# Side-chain swaps in an antibody Fv designed against a pyruvate/ketoisovalerate oxidoreductase domain

The target was a pyruvate/ketoisovalerate oxidoreductase catalytic domain-containing protein.

Target sequence: MMNKNCLLCGVGGQGVVLASKLIAYAAMDKGMDVRTSETIGMAQRGGSVVSHVRMGTKIHSPMIPKGCADVIMAFEPAEAVRCLPYLKEGGVAVVNQKAVQPVTATLGGGGYDGEAMIAYLKKHVHQLYVIDGEAICQKAGSPKVLNVALLGVALGSKVLDIQMEDMKAELARRVKPRFAKMNVLALELGAAAVQSRDYKER

Starting Fv, with heavy (H:) and light (L:) chains each numbered sequentially: VH: EVQLQQSGAELARPGASVKLSCKASGYTFTSYITQWVKQRPGQGLEWIGAINPKNGETRYIQNFKGKATLTADKSSSTAYMQLSSLASEDSAVYYCARIDVKYPFIGLDYWGQGTSVTVSS VL: DIVMTQSPASLSMAIGEKVTIRCITSTDVIFVLNWYQQKPGEPPKLLISEATKRQPGVPSRFSSSGYGTDFVFTIENMLSEDVADYYCLQHYKAPFTFGGGTKLEIK

Folding the sequences together gives this model.
């Protein structure tokens, strides 16, 4: 069993912590050793959320060392760039295309918008999946399933040792029954987005 | 061939106003945000603010709100900064510079030669 | 506002020696940090953008590293023409802020 390091990043309210818990639960259900940690405020005062999930055997620390993440799951493109030093050579990045940026960044002073950050990622990440999370959430019926949509993309990339059926079982246990169908649909739509495109970026 | 040509030195009395100009050539003026920077004699660099000449939007550091007024004239490819209610602390060299709207990560890549403002009684 | 702590404030070096200048930011600016050289009577000249990218025409003895909050600018094999003031700049978030500067002189 190979150890896997998954780093999740975004801003508050995007479901970063819940997504990391779902990964952790699914890995524990498969008998893996799992360590997690959250760090808040790494990117910006009061908004940035980073979650570390390490899975496998004999995990001694909850924090992923720089250059050691097998996958970065970014809910926001600037947060992907911020966490890029964690990504290992040849690692996978799954990135929601929609930026959460203050309007003031656009007056030529921020050096930042979502398109610019995605352009930077395309230059520096060889296995990059840029996802229209808004479109997936609309098809699934709620903006609140963005986290599950991105999780579907990560599972579809095969970078993690967690199968779609493992995650569907976890969703059935953890999500209220009336929301189960929309979460399963979001997961499936995310995974399908990977399989319908060539993700060799550059 | 990219140039930002600034107006000549200004000598002013306390309480007066001056209007500095920055004429752009060798690039599309409306594709860049014009920046303004202050440098007092023998001291470091202080960002004043910026103007988007395409739509006239401005941003100022708090200390320069009410002190500086930024405008731009698209037809002449010229940015302006008016400094009002001049005091001795306004004596400095003032630079204009640009940032690419399309790829802002380069930052302030080309600068004007600077305009010296001296406020004396 | 993002506070820029640049060190040292002044530095005397012999020709051929290695120059090292640090810039510490109070908050994370990712890679959006520039280095400038300014000679007397001249505007600042951009040497390095995006933390590490040397601009066209800048000699290879100039380099910079860093990401986030800690940045280091280096001149290998100092030459007499490198005598100048050096500044870091963050332009990640307005207001844009400069480091306090480093005056580099020949020993």
């Amino acid at each position: 069993m190979m150890n896997k390091n998954c780093l999740l990043c975004g801003v508050g309210g995007q479901g970063v912590v819940l997504a990391s818990k779902l990964i952790a639960y699914a890995a524990m259900d498969k008998g893996m050793d799992v360590r997690t940690s959250e760090t808040i405020g790494m990117a910006q005062r009061g908004g940035s959320v980073v979650s570390h999930v390490r899975m496998g055997t004999k995990i001694h620390s909850p924090m992923i060392p720089k250059g050691c993440a097998d996958v970065i799951m970014a809910f926001e493109p600037a947060e992907a760039v911020r966490c890029l030093p964690y990504l290992k050579e040849g690692g996978v990045a799954v990135v929601n295309q929609k930026a959460v940026q203050p309007v003031t960044a656009t007056l030529g002073g921020g050096g930042y918008d979502g398109e610019a950050m995605i352009a930077y990622l395309k230059k520096h990440v060889h296995q990059l999946y840029v996802i229209d999370g808004e479109a997936i959430c609309q098809k699934a019926g709620s903006p609140k399933v963005l986290n599950v949509a991105l999780l579907g993309v990560a599972l579809g990339s095969k970078v993690l040792d967690i199968q779609m059926e493992d995650m569907k079982a976890e969703l059935a246990r953890r999500v209220k029954p009336r929301f189960a169908k929309m979460n399963v649909l979001a997961l499936e739509l995310g995974a399908a987005a990977v399989q319908s495109r060539d993700y060799k970026e550059r | 061939e990219v140039q930002l040509q600034q107006s000549g030195a200004e000598l002013a009395r306390p309480g007066a106003s001056v209007k500095l100009s920055c004429k752009a050539s060798g690039y599309t003026f409306t594709s860049y945000i014009t920046q303004w920077v202050k440098q007092r004699p023998g001291q470091g660099l202080e960002w004043i603010g910026a103007i988007n000449p395409k739509n006239g939007e401005t941003r100022y550091i708090q200390n320069f709100k009410g002190k500086a007024t930024l405008t731009a004239d698209k037809s002449s490819s010229t940015a302006y900064m008016q400094l009002s209610s001049l005091a001795s602390e306004d004596s400095a060299v003032y630079y204009c510079a640009r940032i690419d709207v399309k790829y802002p990560f380069i930052g302030l890549d080309y600068w004007g030669q600077g305009t010296s403002v001296t406020v004396s009684s | 506002d993002i506070v820029m702590t640049q060190s040292p404030a002044s530095l005397s070096m012999a020709i051929g020696e290695k120059v090292t200048i640090r810039c510490i930011t109070s908050t994370d600016v990712i890679f959006v940090l520039n280095w400038y050289q300014q000679k007397p009577g001249e505007p600042p000249k951009l040497l390095i953008s995006e933390a590490t990218k040397r601009q066209p025409g800048v000699p290879s003895r100039f380099s910079s590293s860093g990401y986030g909050t800690d940045f280091v600018f280096t001149i290998e094999n100092m030459l007499s023409e490198d005598v100048a003031d050096y500044y870091c700049l963050q332009h990640y978030k307005a207001p844009f802020t400069f480091g306090g500067g480093t005056k580099l002189e020949i020993k």

All structures and binding outcomes below were predicted by computation, and none was measured.

Design 1. Introducing H:I33V and L:F31R into the binder decreased its predicted affinity for the target. In the starting design, H:I33 in CDR-H1 had rested against target L107, and L:F31 in CDR-L1 against target V81 and Y120. The variant could not be placed reliably on the target. Valine shortened one nonpolar side chain and arginine put a charge in place of another, so either swap may have cost hydrophobic contact. The starting design remained the incumbent.

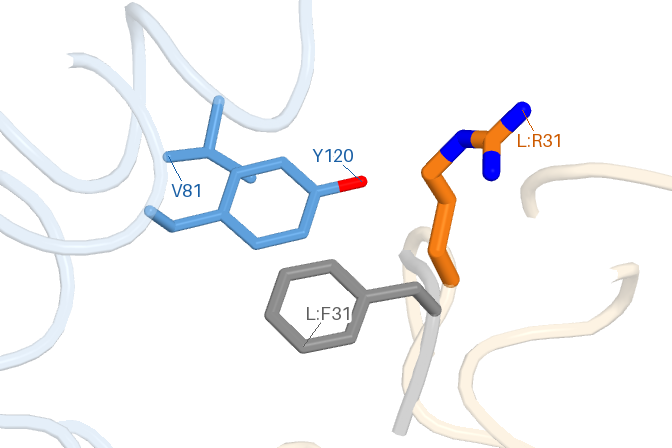
L:F31R beside target V81 and Y120, with the old side chain in gray, the new one in orange and target residues in blue. Here and below, any dashes link polar atoms that lie close in one sampled model; only those that persist from model to model count as bonds in the text.

Design 2. In our computational screen, L:F31H was predicted to weaken binding. The phenylalanine had met target V81 and Y120, whereas histidine gave no dependable model of the complex. Histidine is also aromatic but is smaller and more polar, which suggested that this patch needed a hydrophobic ring. The swap was dropped.

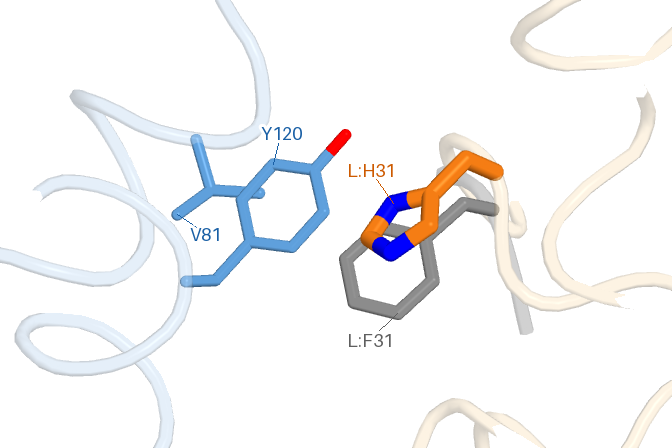
L:F31H with target V81 and Y120.

Design 3. Computational scoring of L:F96Q against the target placed it above the incumbent. This CDR-L3 position had touched target G109 as phenylalanine and met G108 as glutamine. H:W47 also reached target G108, while L:Y92 gained a backbone-to-backbone hydrogen bond with target G110 and contact with Y112. The slimmer, more flexible side chain may have let the glycine-rich stretch of the target settle differently against this version of the binder. Design 3 became the incumbent.

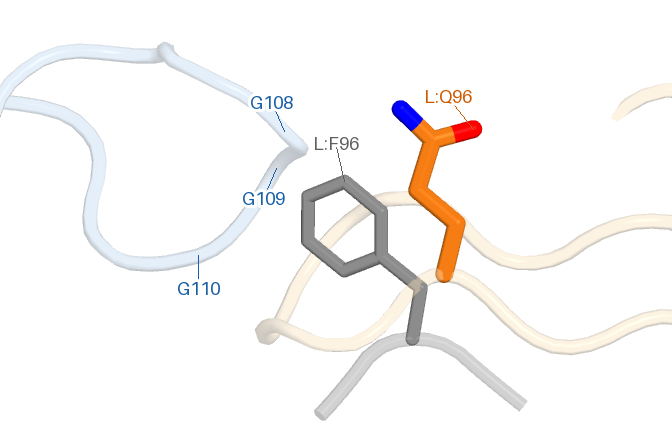
L:F96Q with target G108, G109 and G110.

Design 4. Benchmarked against the incumbent, the variant carrying L:E50F and L:K93T ranked far lower for predicted binding. L:E50 in CDR-L2 had only grazed target Y120, as had L:K93 in CDR-L3 with target G109 and G110. No convincing binding mode emerged for the variant. Both swaps removed a charge, but such marginal contacts did not explain so large a loss, and neither swap was kept.

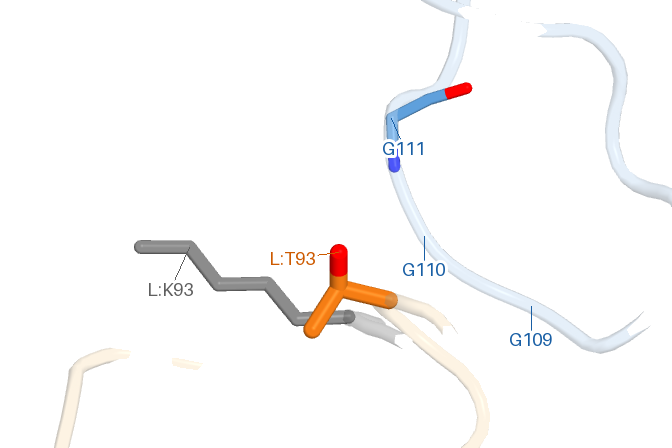
L:K93T superimposed on the incumbent's pose, with target G109, G110 and G111.

Design 5. With L:Y92F, binding was expected to decrease sharply relative to the incumbent. The CDR-L3 tyrosine had lain against target Y112 and formed a main-chain hydrogen bond with target G110, and its replacement left the binder's position uncertain. The swap removed only the hydroxyl, which those contacts did not obviously require. L:Y92 had hydrogen-bonded to target R82 in the starting design, hinting at a polar role, although that bond was not seen in the incumbent. Tyrosine was retained.

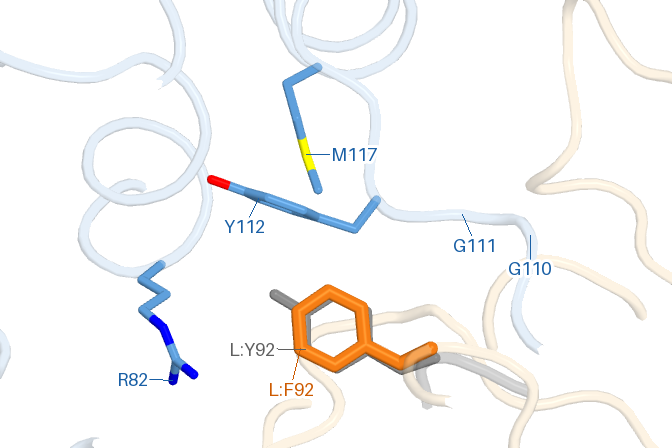
L:Y92F with target R82, G110, G111, Y112 and M117.

Design 6. Introducing H:E57D and H:F105L greatly decreased the modelled affinity. H:E57 in CDR-H2 had leaned on target L107, and H:F105 in CDR-H3 had sat among target Y112, A116 and Y120. The variant had no well-defined bound structure. Aspartate kept the charge with less reach, and leucine stayed hydrophobic without the broad ring, so either might have left a gap at the interface. Both were discarded.

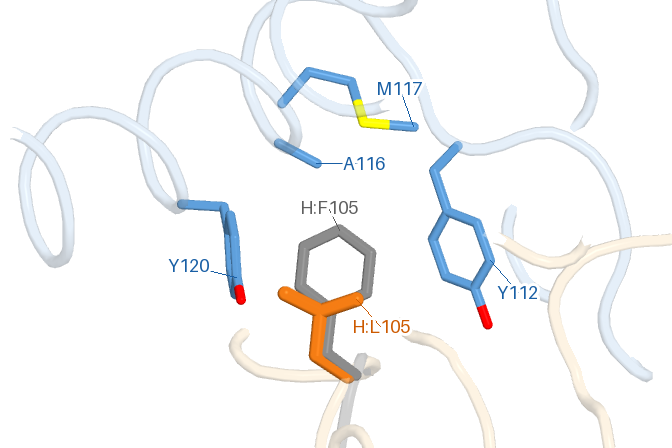
H:F105L superimposed on the incumbent's pose, with target Y112, A116, M117 and Y120.

Design 7. The combination of H:Q35Y and L:D28Y was predicted to weaken binding. H:Q35 in CDR-H1 had brushed target T106 and G108, while L:D28 in CDR-L1 had lain against target R82 in a salt bridge. The new contacts could not be assigned with confidence. Loss of the charge pair was a plausible cause, but crowding by the larger H:Y35 could not be excluded. Design 3 remained the incumbent.

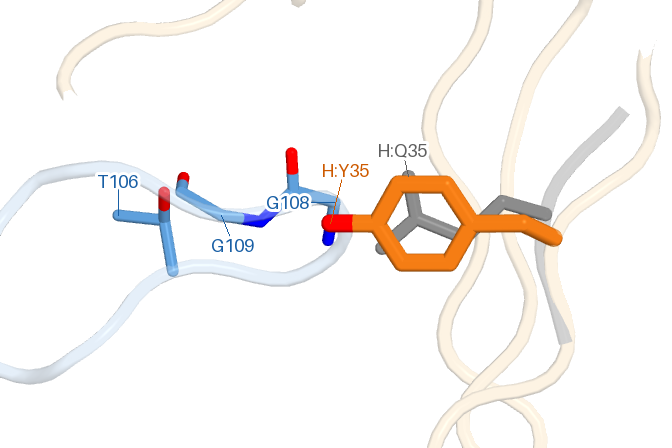
H:Q35Y with target T106, G108 and G109.

Design 8. Scoring placed H:I99Q with H:Y103K above the incumbent for predicted binding. Both positions lay in CDR-H3. Neither H:I99 nor H:Q99 made lasting contact with the target, and H:K103 gave up the tyrosine's contact with target K123. Elsewhere, H:F105 gained target G110 and M117, and L:H91 formed a backbone-to-backbone hydrogen bond with G110. H:P104 and H:F105 lost target Y112, and H:W47 lost target G108. The benefit therefore appeared indirect, perhaps through a reseating of CDR-H3, and could not be credited to either swap alone. Both were carried forward.

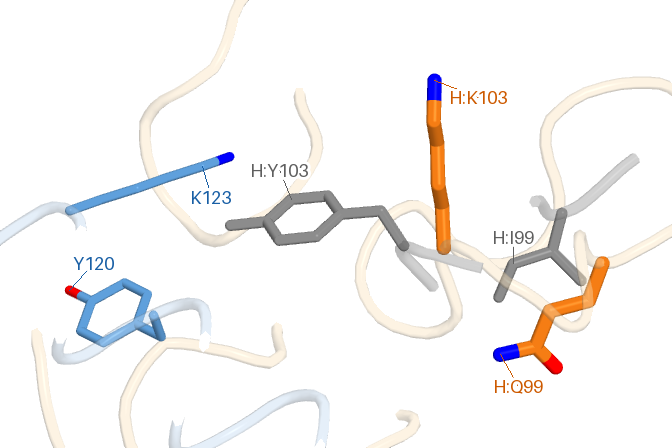
H:Y103K and H:I99Q with target Y120 and K123.

Design 9. Against the new incumbent, H:N52L ranked lower for predicted binding. This CDR-H2 position only skimmed target L107 with either side chain. H:W47 regained target G108, but the bond from L:H91 to target G110 disappeared, as did the contacts of H:F105 with target G110 and L:Y92 with target G111. A looser hold on the glycine loop probably accounted for the decline. Design 8 stayed in place.

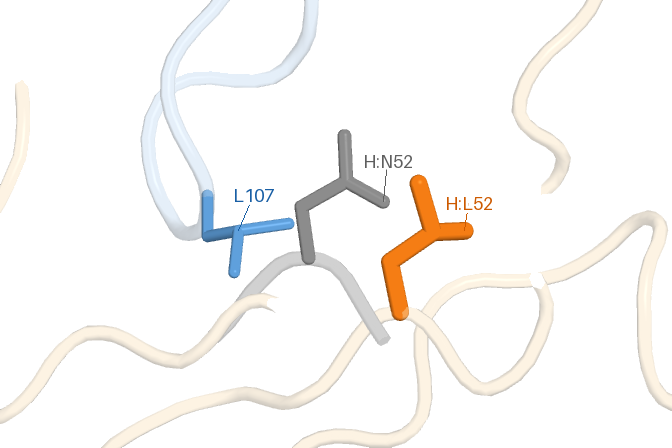
H:N52L with target L107.

Design 10. Once H:E57I and L:Y92W were introduced, binding was expected to decrease. H:I57 kept little of the glutamate's contact with target L107. L:W92 preserved the backbone bond to target G110 and reached Y112 and M117, but lost the tyrosine's hydrogen bonds to target R82 and G111. H:P104 and H:F105 regained target Y112, and H:W47 regained target G108, while H:F105, L:I30 and L:A94 lost target G110, M117 and G108, respectively. The added nonpolar contact apparently did not make up for the losses, and the pair was dropped.

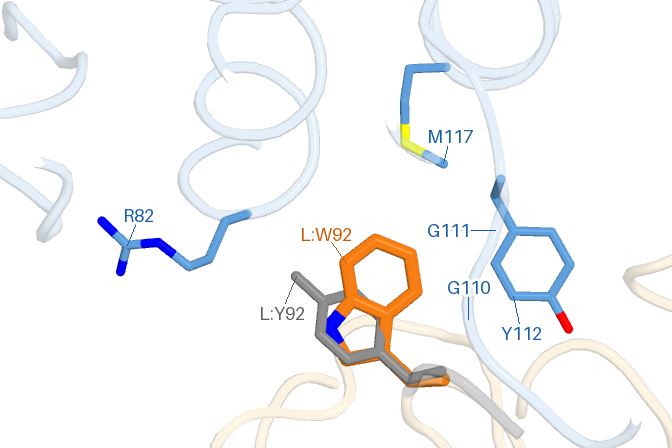
L:Y92W with target R82, G110, G111, Y112 and M117.

Design 11. Introducing H:R59W and L:I30W greatly decreased the predicted affinity. H:R59 in CDR-H2 had lain along target L107 and hydrogen-bonded to the backbone of A105 and L107. L:I30 in CDR-L1 had fitted among target V81, R82 and M117. Modelling yielded no trustworthy complex. Tryptophan probably could not reproduce arginine's flexible hydrogen bonding, and it may have been too bulky for the isoleucine's site. Neither swap was kept.

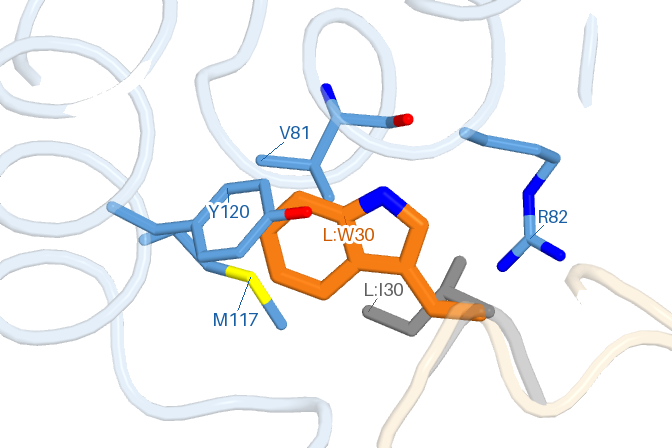
L:I30W superimposed on the incumbent's pose, with target V81, R82, M117 and Y120.

Design 12. In the screen, H:N52H, H:R59V and L:F31G together were predicted to weaken binding severely. H:N52 had been at the edge of target L107, H:R59 had bonded to the target backbone there, and L:F31 had covered target V81 and Y120. The variant's placement was unresolved. Valine offers no side-chain hydrogen bonds and glycine no side chain, making these the likelier causes, although the effects were not separated. All three were discarded.

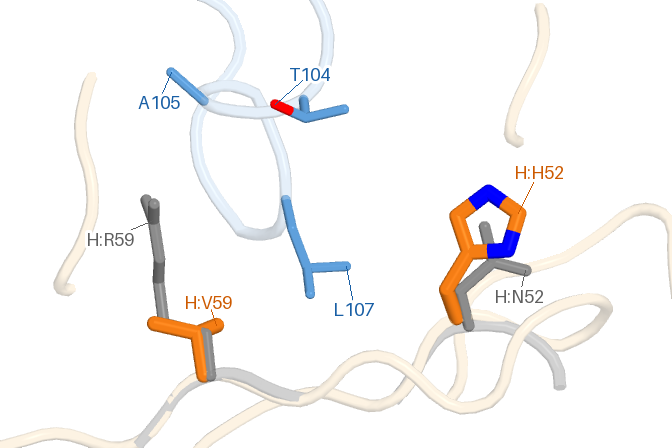
H:R59V and H:N52H superimposed on the incumbent's pose, with target T104, A105 and L107.

Design 13. Computational scoring placed L:I30S with L:Y92I far below the incumbent. L:I30 had contacted target V81, R82 and M117, while L:Y92 had hydrogen-bonded to target R82 and to the backbone of G110 and G111. No reliable interface was found for the variant. Serine removed hydrophobic bulk, and the branched isoleucine lacked tyrosine's reach and hydroxyl, either of which could have undermined the light chain's hold. Design 8 remained the incumbent.

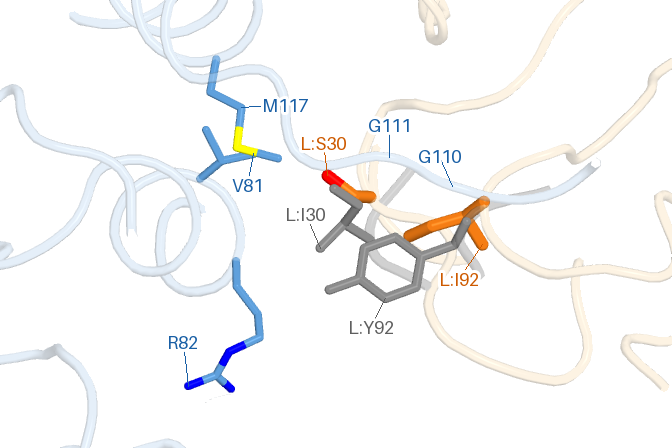
L:Y92I and L:I30S with target V81, R82, G110, G111 and M117.

Design 14. Benchmarked against the incumbent, the variant carrying H:N52L, H:T58I and L:Q96F ranked far higher for predicted binding. Both CDR-H2 positions stayed on the fringe of target L107, with H:L52 also brushing target T106. The restored L:F96 contacted target G109 in place of glutamine's hydrogen bond to the G108 backbone, and L:A94 gained its own main-chain bond to target G108. The binder may thus have recovered aromatic contact while keeping that glycine hydrogen-bonded. Since H:L52 and L:F96 had each been less favored in an earlier single swap, their value seemed to depend on the surrounding sequence. All three swaps were carried forward, with no individual effect established.

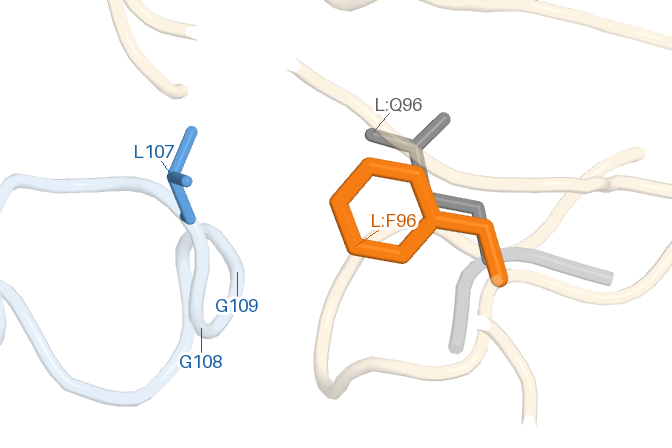
L:Q96F with target L107, G108 and G109.

Design 15. With H:I58L and L:V32I, binding was expected to increase relative to the incumbent. H:L58, like the isoleucine before it, hardly reached target L107. In CDR-L1, L:I32 made firm contact with target G110, which valine had only grazed. H:F105 lost target G110, and H:R59 lost its bond to the backbone of target L107. The extra carbon of L:I32 plausibly filled space beside the glycine, though that swap was not tested alone. Both were kept.

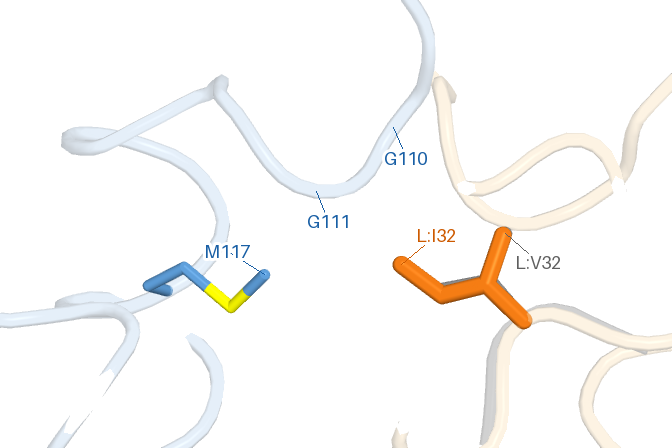
L:V32I with target G110, G111 and M117.

Design 15 was the best overall, with a confidently modelled interface and predicted binding far above that of the starting design. Its net swaps were H:N52L, H:T58L, H:I99Q, H:Y103K and L:V32I.

Final Fv: VH: EVQLQQSGAELARPGASVKLSCKASGYTFTSYITQWVKQRPGQGLEWIGAILPKNGELRYIQNFKGKATLTADKSSSTAYMQLSSLASEDSAVYYCARQDVKKPFIGLDYWGQGTSVTVSS VL: DIVMTQSPASLSMAIGEKVTIRCITSTDVIFILNWYQQKPGEPPKLLISEATKRQPGVPSRFSSSGYGTDFVFTIENMLSEDVADYYCLQHYKAPFTFGGGTKLEIK

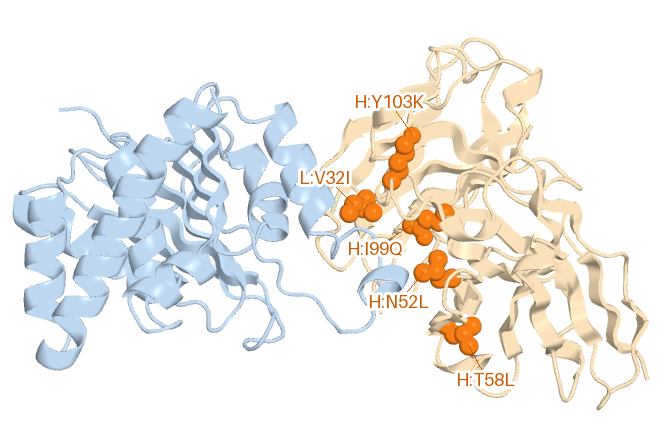
The final complex, with the target in pale blue, the binder in pale orange and side chains that differ from the start as orange spheres.

Overall, the predictions favored a binder that paired its backbone with the target's glycine-rich stretch, G108 to G111. L:H91, L:Y92 and L:A94 supplied those hydrogen bonds, with nonpolar L:I32 and L:F96 alongside, although the preference for L:F96 over glutamine depended on context. Target L107 was surrounded by nonpolar H:I33 and H:A50 and the long side chains of H:E57 and H:R59, the arginine also hydrogen-bonding to target T104. Hydrophobic L:I30 and aromatic L:F31 and H:F105 covered the helical surface formed by target V81, A116, M117 and Y120. Target R82 was met by acidic L:D28 and by the tyrosines L:Y92 and L:Y67, the latter from the framework.

The predictions most clearly disfavored replacing L:Y92, even with phenylalanine, or making L:F31 more polar. Designs that replaced L:D28, L:I30, H:I33, H:E57, H:R59 or H:F105 also fared worse, though always with other swaps present. The predicted gains came from keeping these residues and adjusting positions beside the glycine-rich stretch or at the rim of the interface, where swaps were best judged in combination.